Mutating a minibinder against an Acinetobacter DUF600 protein

Our target was a DUF600 domain-containing protein from Acinetobacter, or possibly one domain of it: MNNLVEKQTEILNSLLQIMDSSVNGEYQSLQCTFDYYRAEDDNSVSIGEKFFYKKDDELKSEFLIYKNKAVPELVKELHTVMENHTGGNWKEFTLTLDENGKAHTKFIYE

Our starting point was an 87-residue minibinder: MKLKPGEIIIIIIALNKEELIEELIKVLSGFMSPKRVEYAKKKLLETFEFRKENYYDKGYLVIKIEIVDGILNVNVAAKTEEELLLQ

Backbone model:
């Protein structure tokens, strides 16, 4: 149980680090919505992200920058860990680093 | 259009050309299941609404599609013309 929570935290921190490194220069806040979708007709999996950051009081959209397959692998792993722990199947989660440097998560099921 | 492992497709659509999203969806229907097409369409439209809320009405929707270990990776961003010119 405790190592599952530690694994979730490790994955989320890795995603936050990628988000931070994807912005050139200073920013006020970061927000990324990651999604996991399993198609009912062929059981295929789709993963993606929508990344925003706030700079100079403007909200901007950008792609995450990472090496290899880091984000798809991290999102898939997070989904597996949480499904094993809770039995739930979230479709999206939003990871935010607010203007005070605090991290927040919100998971959307269905 | 066929997407092979290791290929990345980047599609840029001006948001004042919203009708082109439906044509893109027709193309995607040729190599994606109906449910994957539905998923991709929803993501595109959600990013379009973000642009309206954030004064990107004259901007562009940028879609990056690739296959990563059998997983379809669909990433969407909204950008101004200036942002597209910065490399």
């Amino acid at each position: 149980m405790n190592n599952l929570v530690e694994k979730q935290t490790e994955i989320l921190n890795s995603l936050l680090q990628i988000m931070d490194s994807s912005v050139n220069g200073e920013y006020q806040s970061l927000q990324c919505t990651f999604d996991y979708y399993r198609a009912e007709d062929d059981n295929s999996v789709s993963i993606g992200e929508k990344f925003f950051y706030k700079k100079d009081d403007e909200l901007k959209s950008e792609f995450l920058i990472y090496k290899n397959k880091a984000v798809p692998e991290l999102v898939k792993e997070l989904h597996t860990v949480m499904e094993n722990h809770t039995g739930g199947n979230w479709k999206e989660f939003t990871l935010t680093l607010d203007e005070n440097g605090k991290a927040h998560t919100k998971f959307i099921y269905e | 259009m066929k997407l092979k492992p290791g290929e990345i497709i980047i599609i840029i659509i001006a948001l004042n050309k919203e009708e082109l999203i439906e044509e893109l969806i027709k193309v995607l229907s040729g190599f994606m299941s109906p449910k994957r097409v539905e998923y991709a369409k929803k993501k595109l439209l959600e990013t379009f609404e973000f642009r309206k809320e954030n004064y990107y009405d004259k901007g562009y929707l940028v879609i990056k599609i690739e296959i990563v270990d059998g997983i379809l990776n669909v990433n969407v961003a909204a950008k101004t013309e200036e942002e597209l010119l910065l490399q």

The site lay along an edge of the target's sheet. The binder's third strand paired with the target strand carrying V45, I47 and E49, while its second helix lay across the target's D35, Y37, S44 and S46, near a loop bearing D41 and D42. Every structure and every change in binding here was computed, and none was checked by experiment.

We began with A40→Q, in the binder's second helix, where alanine had no lasting contact with the target. On this prediction, the mutation would make binding stronger. The glutamine just grazed the target's S46, while the binder's S33 and R36 gained contacts with the target's D42 and Y37, respectively, and a few other contacts lapsed. The benefit may have come from a resettling of the helix. This mutant became the running best.

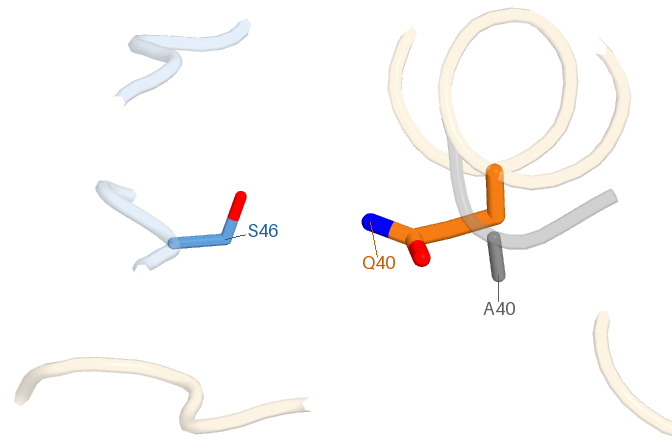
A40→Q is shown beside the target's S46, with the old side chain in gray, the new one in orange and target residues in blue. Here and below, any dashes link polar atoms that lie close in one sampled model; a bond that most other predictions lack is treated as absent in the text.

One turn away came R36→Q. The arginine had rested against the target's Y37, A39 and S46, and hydrogen-bonded to S44, S46 and the Y37 backbone. In the model, this mutation seemed to help binding greatly. Glutamine kept the Y37 packing and the bonds to both serines, and the binder's K35 gained a backbone hydrogen bond to Y37. A compact, neutral amide probably suited those small hydroxyl groups better than a long, charged side chain. We carried it forward.

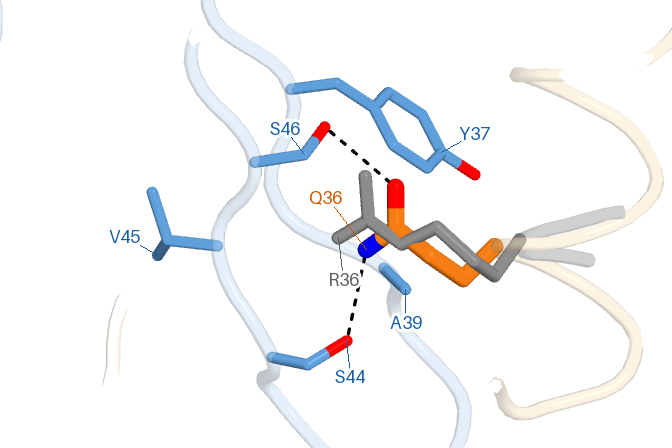
R36→Q is shown among the target's Y37, A39, S44, V45 and S46.

On the binder's third strand we tried L72→I. The leucine had made backbone hydrogen bonds with the target's V45 and I47 and leaned on S46. The mutant's predicted affinity sank far below the running best. The binder took a different pose, leaving I72 without a stable contact. Isoleucine usually suits strands and offers the same backbone groups, so local chemistry did not explain why this particular sequence moved.

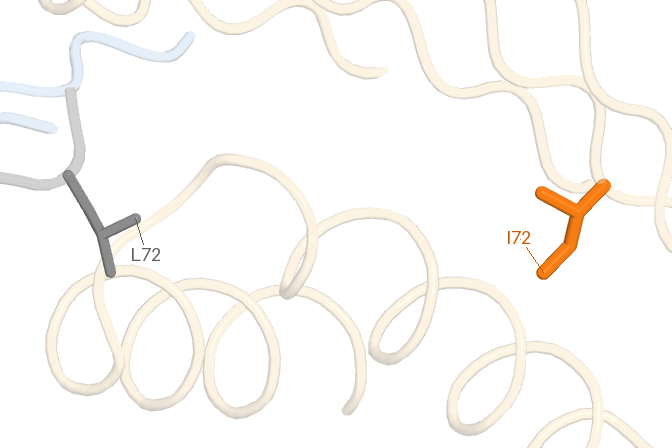
L72→I is shown with the old binder laid onto the new pose and no target residue near enough to draw.

Back on the helix, Q36→A replaced the glutamine that touched the target's Y37 and bonded to S44 and S46. If we introduced it, the model said, we would see much looser binding. Alanine only brushed the target's Y37 and A39. A methyl group cannot hydrogen-bond to serines, which probably accounted for the loss.

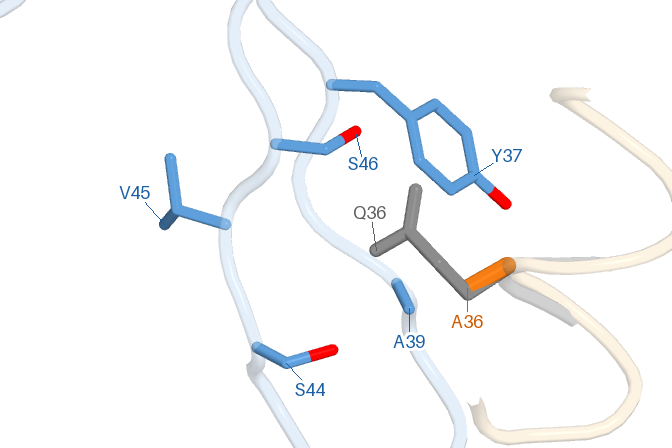
Q36→A is shown with the target's Y37, A39, S44, V45 and S46.

The next mutant combined Q36→A, L72→I and V76→I. The binder's Q36 had held the two serines, while L72 and V76 had paired with the target's backbone, V76 at E49. Should these be adopted, the target was expected to be held far more weakly. The pose changed, neither isoleucine kept a steady contact, and A36 only skimmed the surface. Two of these mutations had already fared badly alone, so we learned little about V76→I.

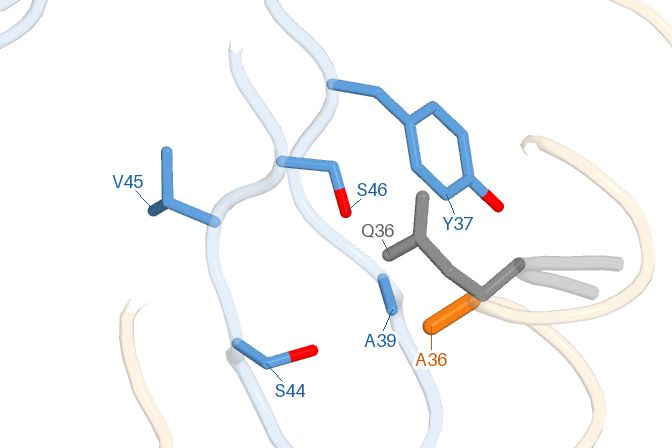
Q36→A, from the triple mutant, is shown near the target's Y37, A39, S44, V45 and S46.

Then R51→E reversed a charge on the binder's second helix, at a residue with no consistent target contact. Benchmarked against the running best, this mutant ranked far lower for predicted binding. The glutamate found no partner either, yet the binder sat differently. The contacts offered no explanation, though the effect of a charge reversal could depend on the surrounding sequence.

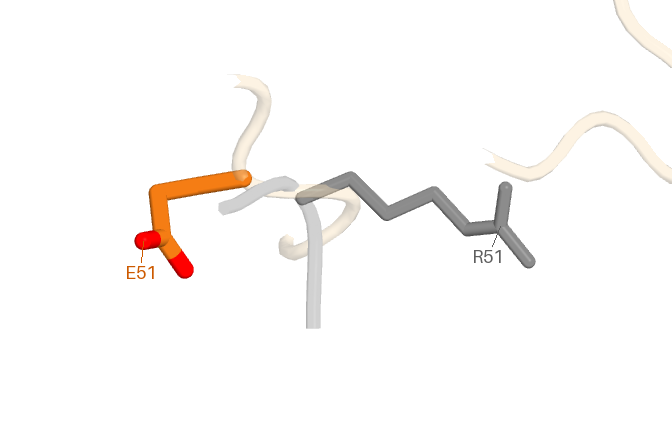
R51→E is shown with the old binder laid onto the new pose and no target residue within drawing range.

We next put R51→E together with L72→I and V76→I, replacing the unengaged arginine and two residues paired with the target's V45, I47 and E49. On this prediction, the trio would make binding much weaker. The binder could not be placed reliably, so there were no new contacts to interpret. The running best still carried only A40→Q and R36→Q.

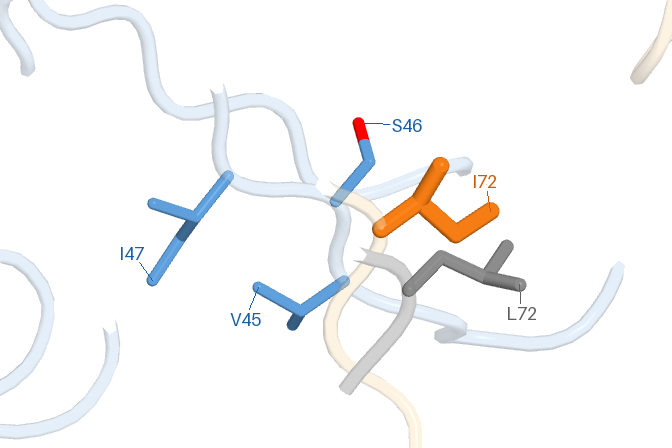
L72→I is shown by the target's V45, S46 and I47, with the mutant laid onto the earlier design's pose.

I71→V trimmed a binder strand residue that had nestled against the target's V45, S46, I47 and K76. This seemed to matter little for modelled binding. Valine no longer reached K76 but kept the other contacts, suggesting that the extra carbon contributed little. We stayed with isoleucine.

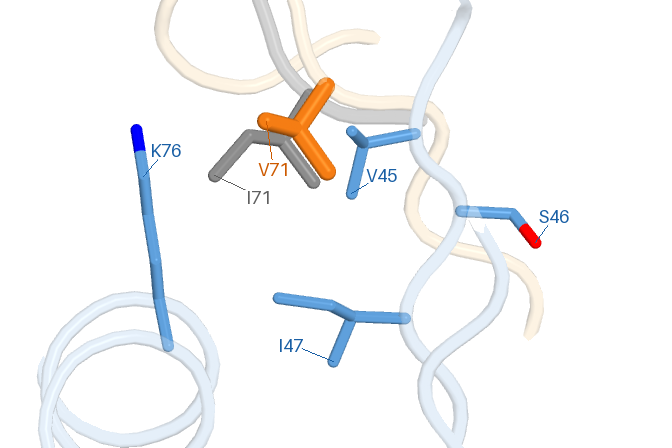
I71→V is shown against the target's V45, S46, I47 and K76.

S33→N took us to the loop just before the binder's second helix, where serine had hydrogen-bonded to the target's D41 and D42. Computed affinity fell far below the running best. Asparagine bonded only to D42, and the binder's K35 lost its backbone hydrogen bonds to the target's Y37 and D41. The small serine probably let the start of the helix tuck close to that acidic loop.

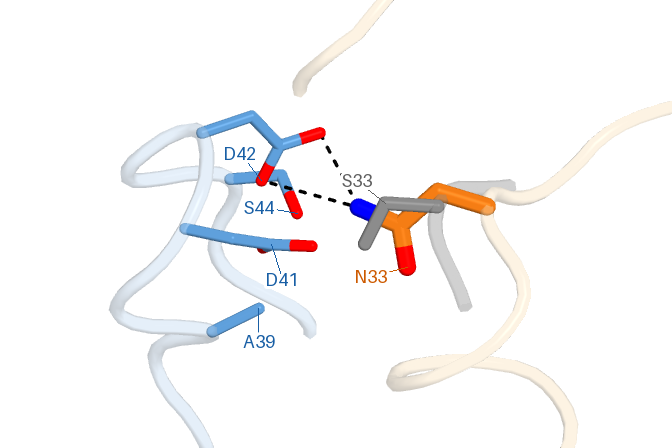
S33→N is shown beside the target's A39, D41, D42 and S44.

At the other end of that helix, N54→L replaced an asparagine that had touched the target's L59. With this mutation in place, the forecast was looser binding. The pose shifted, and leucine only grazed the target's S46, I47 and G48. The helix gained some contacts, but the binder's V62 and V68 came away from the target's F63 and K69, apparently a poor exchange.

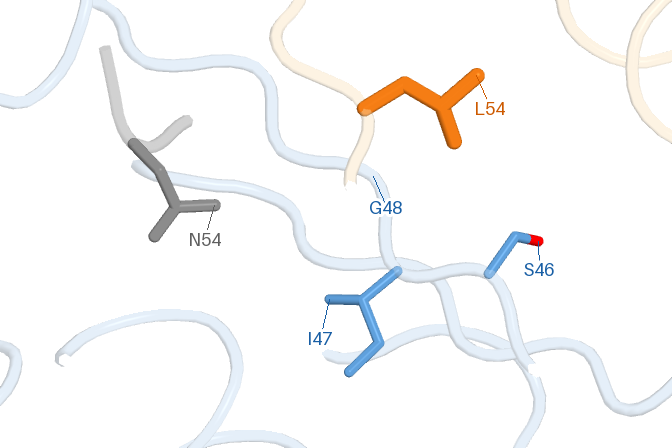
N54→L is shown near the target's S46, I47 and G48, with the old binder laid onto the new pose.

Another mutant joined S33→K, K43→Y and N54→L. The serine had bonded to the target's acidic loop, the lysine had formed a salt bridge with its D35, and the asparagine had met its L59. Were these adopted, the model would have the target held much more weakly. The binder's K33 formed a salt bridge with D42, its Y43 hydrogen-bonded to D35 and touched the target's K50, and its L54 had no steady partner. The binder's K35 again lost its backbone bonds, which fitted a need for a small residue at 33, although the blame could not be apportioned.

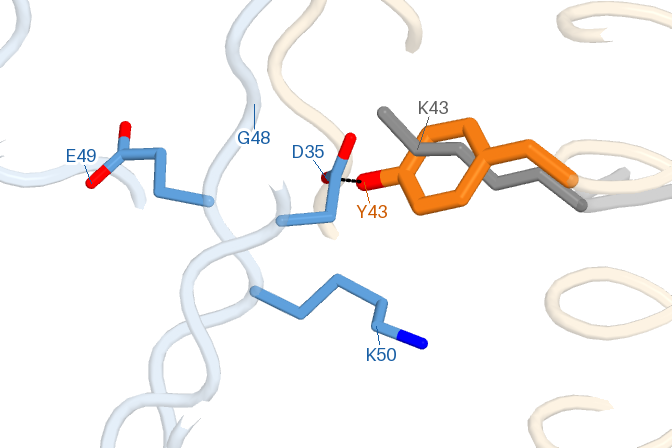
K43→Y is shown with the target's D35, G48, E49 and K50.

Then came F50→E, Y56→G and L72→I. The phenylalanine had lain against the target's F52, the tyrosine sat in a loop without lasting target contact, and the leucine had paired with the target's V45 and I47. Set against the running best, this mutant ranked higher for predicted binding. The binder's E50 formed a salt bridge with the target's K50, G56 stayed unengaged, and this time I72 kept the strand pairing. The binder's V74 also gained a backbone bond with the target's E49. The new charge pair plausibly helped, but no mutant isolated it. We kept all three, including one that had fared very badly alone.

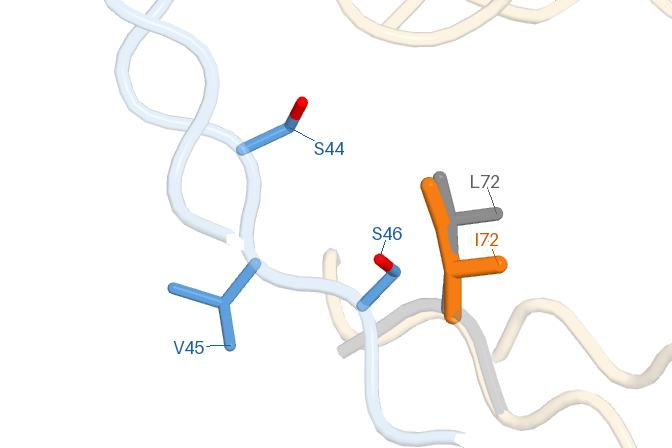
L72→I is shown alongside the target's S44, V45 and S46.

On that background we made I9→L, R51→E and V76→I. Neither I9, in the binder's first strand, nor R51 had a steady target contact, while V76 had paired with the target's E49. Predicted affinity rose above the running best. L9 remained out of contact, I76 preserved the pairing, and E51 now rested against the target's F52. The binder's T47 gained a hydrogen bond to the target's K50, and its K43 switched salt bridges from the target's E92 to D35. No single mutation could take the credit, but the earlier changes had perhaps made room for R51→E. All three went forward.

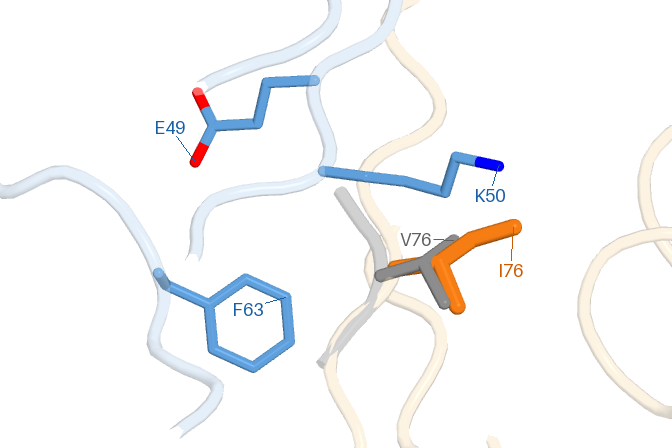
V76→I is shown with the target's E49, K50 and F63.

E50→I then replaced the binder glutamate that formed the salt bridge with the target's K50. If we introduced it, we could expect roughly steady binding. Isoleucine made no lasting target contact, while the binder's N73 picked up one with the target's P72. So the salt bridge appeared dispensable, a caution against crediting it with the earlier gain. The glutamate stayed.

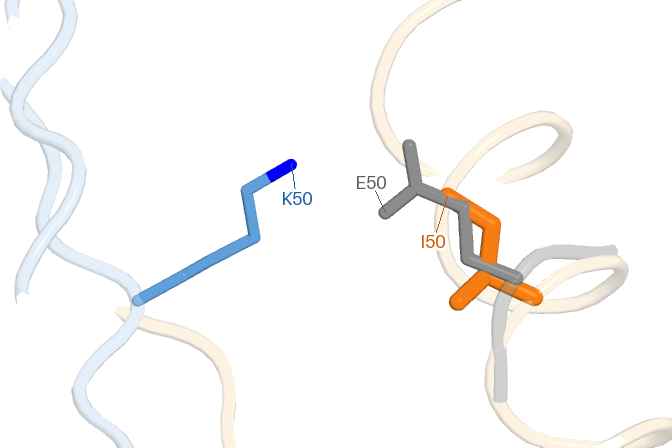
The binder's E50→I is shown opposite the target's K50.

I72→V shortened the binder residue that paired with the target's V45 and I47 and leaned on S46. Should it be adopted, the target was predicted to be held about equally tightly. Valine kept all those contacts, suggesting that in this background the backbone mattered more than side-chain length. The running best was unchanged.

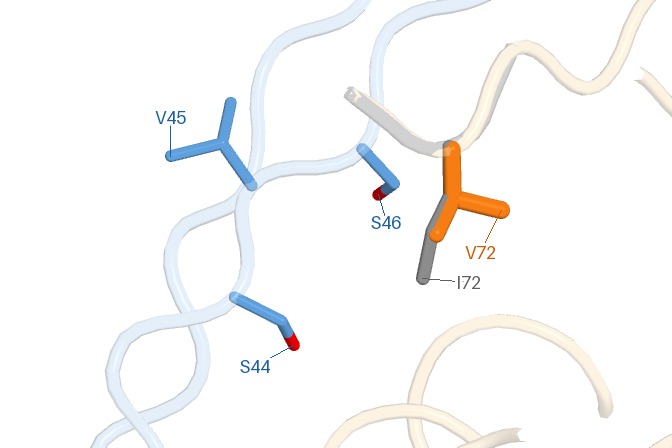
I72→V is shown next to the target's S44, V45 and S46.

We also combined Q36→L, Y39→M and N75→W. On the target, the glutamine had bonded to S44 and S46, the tyrosine to D35, and both had touched Y37; the asparagine had bonded to the E49 backbone and touched F63. Compared with the running best, this mutant ranked far lower for computed binding. Leucine and methionine still met Y37 but lost those hydrogen bonds, and the binder's S33 let go of the target's D42. Tryptophan bonded to the target's E49 and reached its Y66. Greasier side chains probably could not replace the helix's polar bonds, though the three effects were not separated.

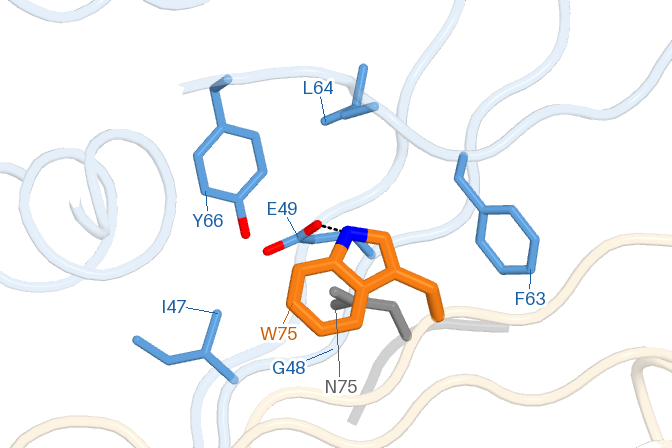
N75→W is shown among the target's I47, G48, E49, F63, L64 and Y66.

The best design overall therefore carried I9→L, R36→Q, A40→Q, F50→E, R51→E, Y56→G, L72→I and V76→I. It ranked far above the start for predicted binding, and its interface was modelled with confidence.

This was its sequence: MKLKPGEILIIIIALNKEELIEELIKVLSGFMSPKQVEYQKKKLLETFEEEKENYGDKGYLVIKIEIVDGIINVNIAAKTEEELLLQ

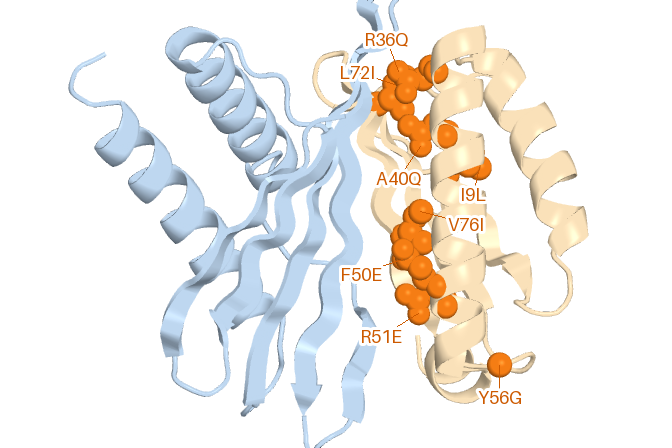
The whole final complex is shown with the target in pale blue, the binder in pale orange and side chains that differ from the start as orange spheres.

So what did this target want? The predictions favored a binder strand whose backbone at 72, 74 and 76 paired with the target's V45, I47 and E49. Isoleucine and valine served about equally at 71 and, in the final background, at 72. Around that strand, the binder's V62, K64, N75 and A77 gathered on the target's F63, and its D69 and K79 formed salt bridges with the target's K69 and E62, although none of these was tested alone.

Along the helix, the predictions favored well-fitted polar groups: a small serine at 33 for the target's acidic loop, and glutamines at 36 and 40 for its serines. The binder's Y39 and K43 both engaged the target's D35 but were changed only in combinations, while binder position 50 accepted glutamate or isoleucine. The predictions argued against a larger residue at 33, against arginine, alanine and probably leucine at 36, and against leucine at 54. They also disfavored every mutant that moved the binder out of its pose, and since L72→I and R51→E did so in one background but not in another, such mutations were best judged in the sequence that would carry them.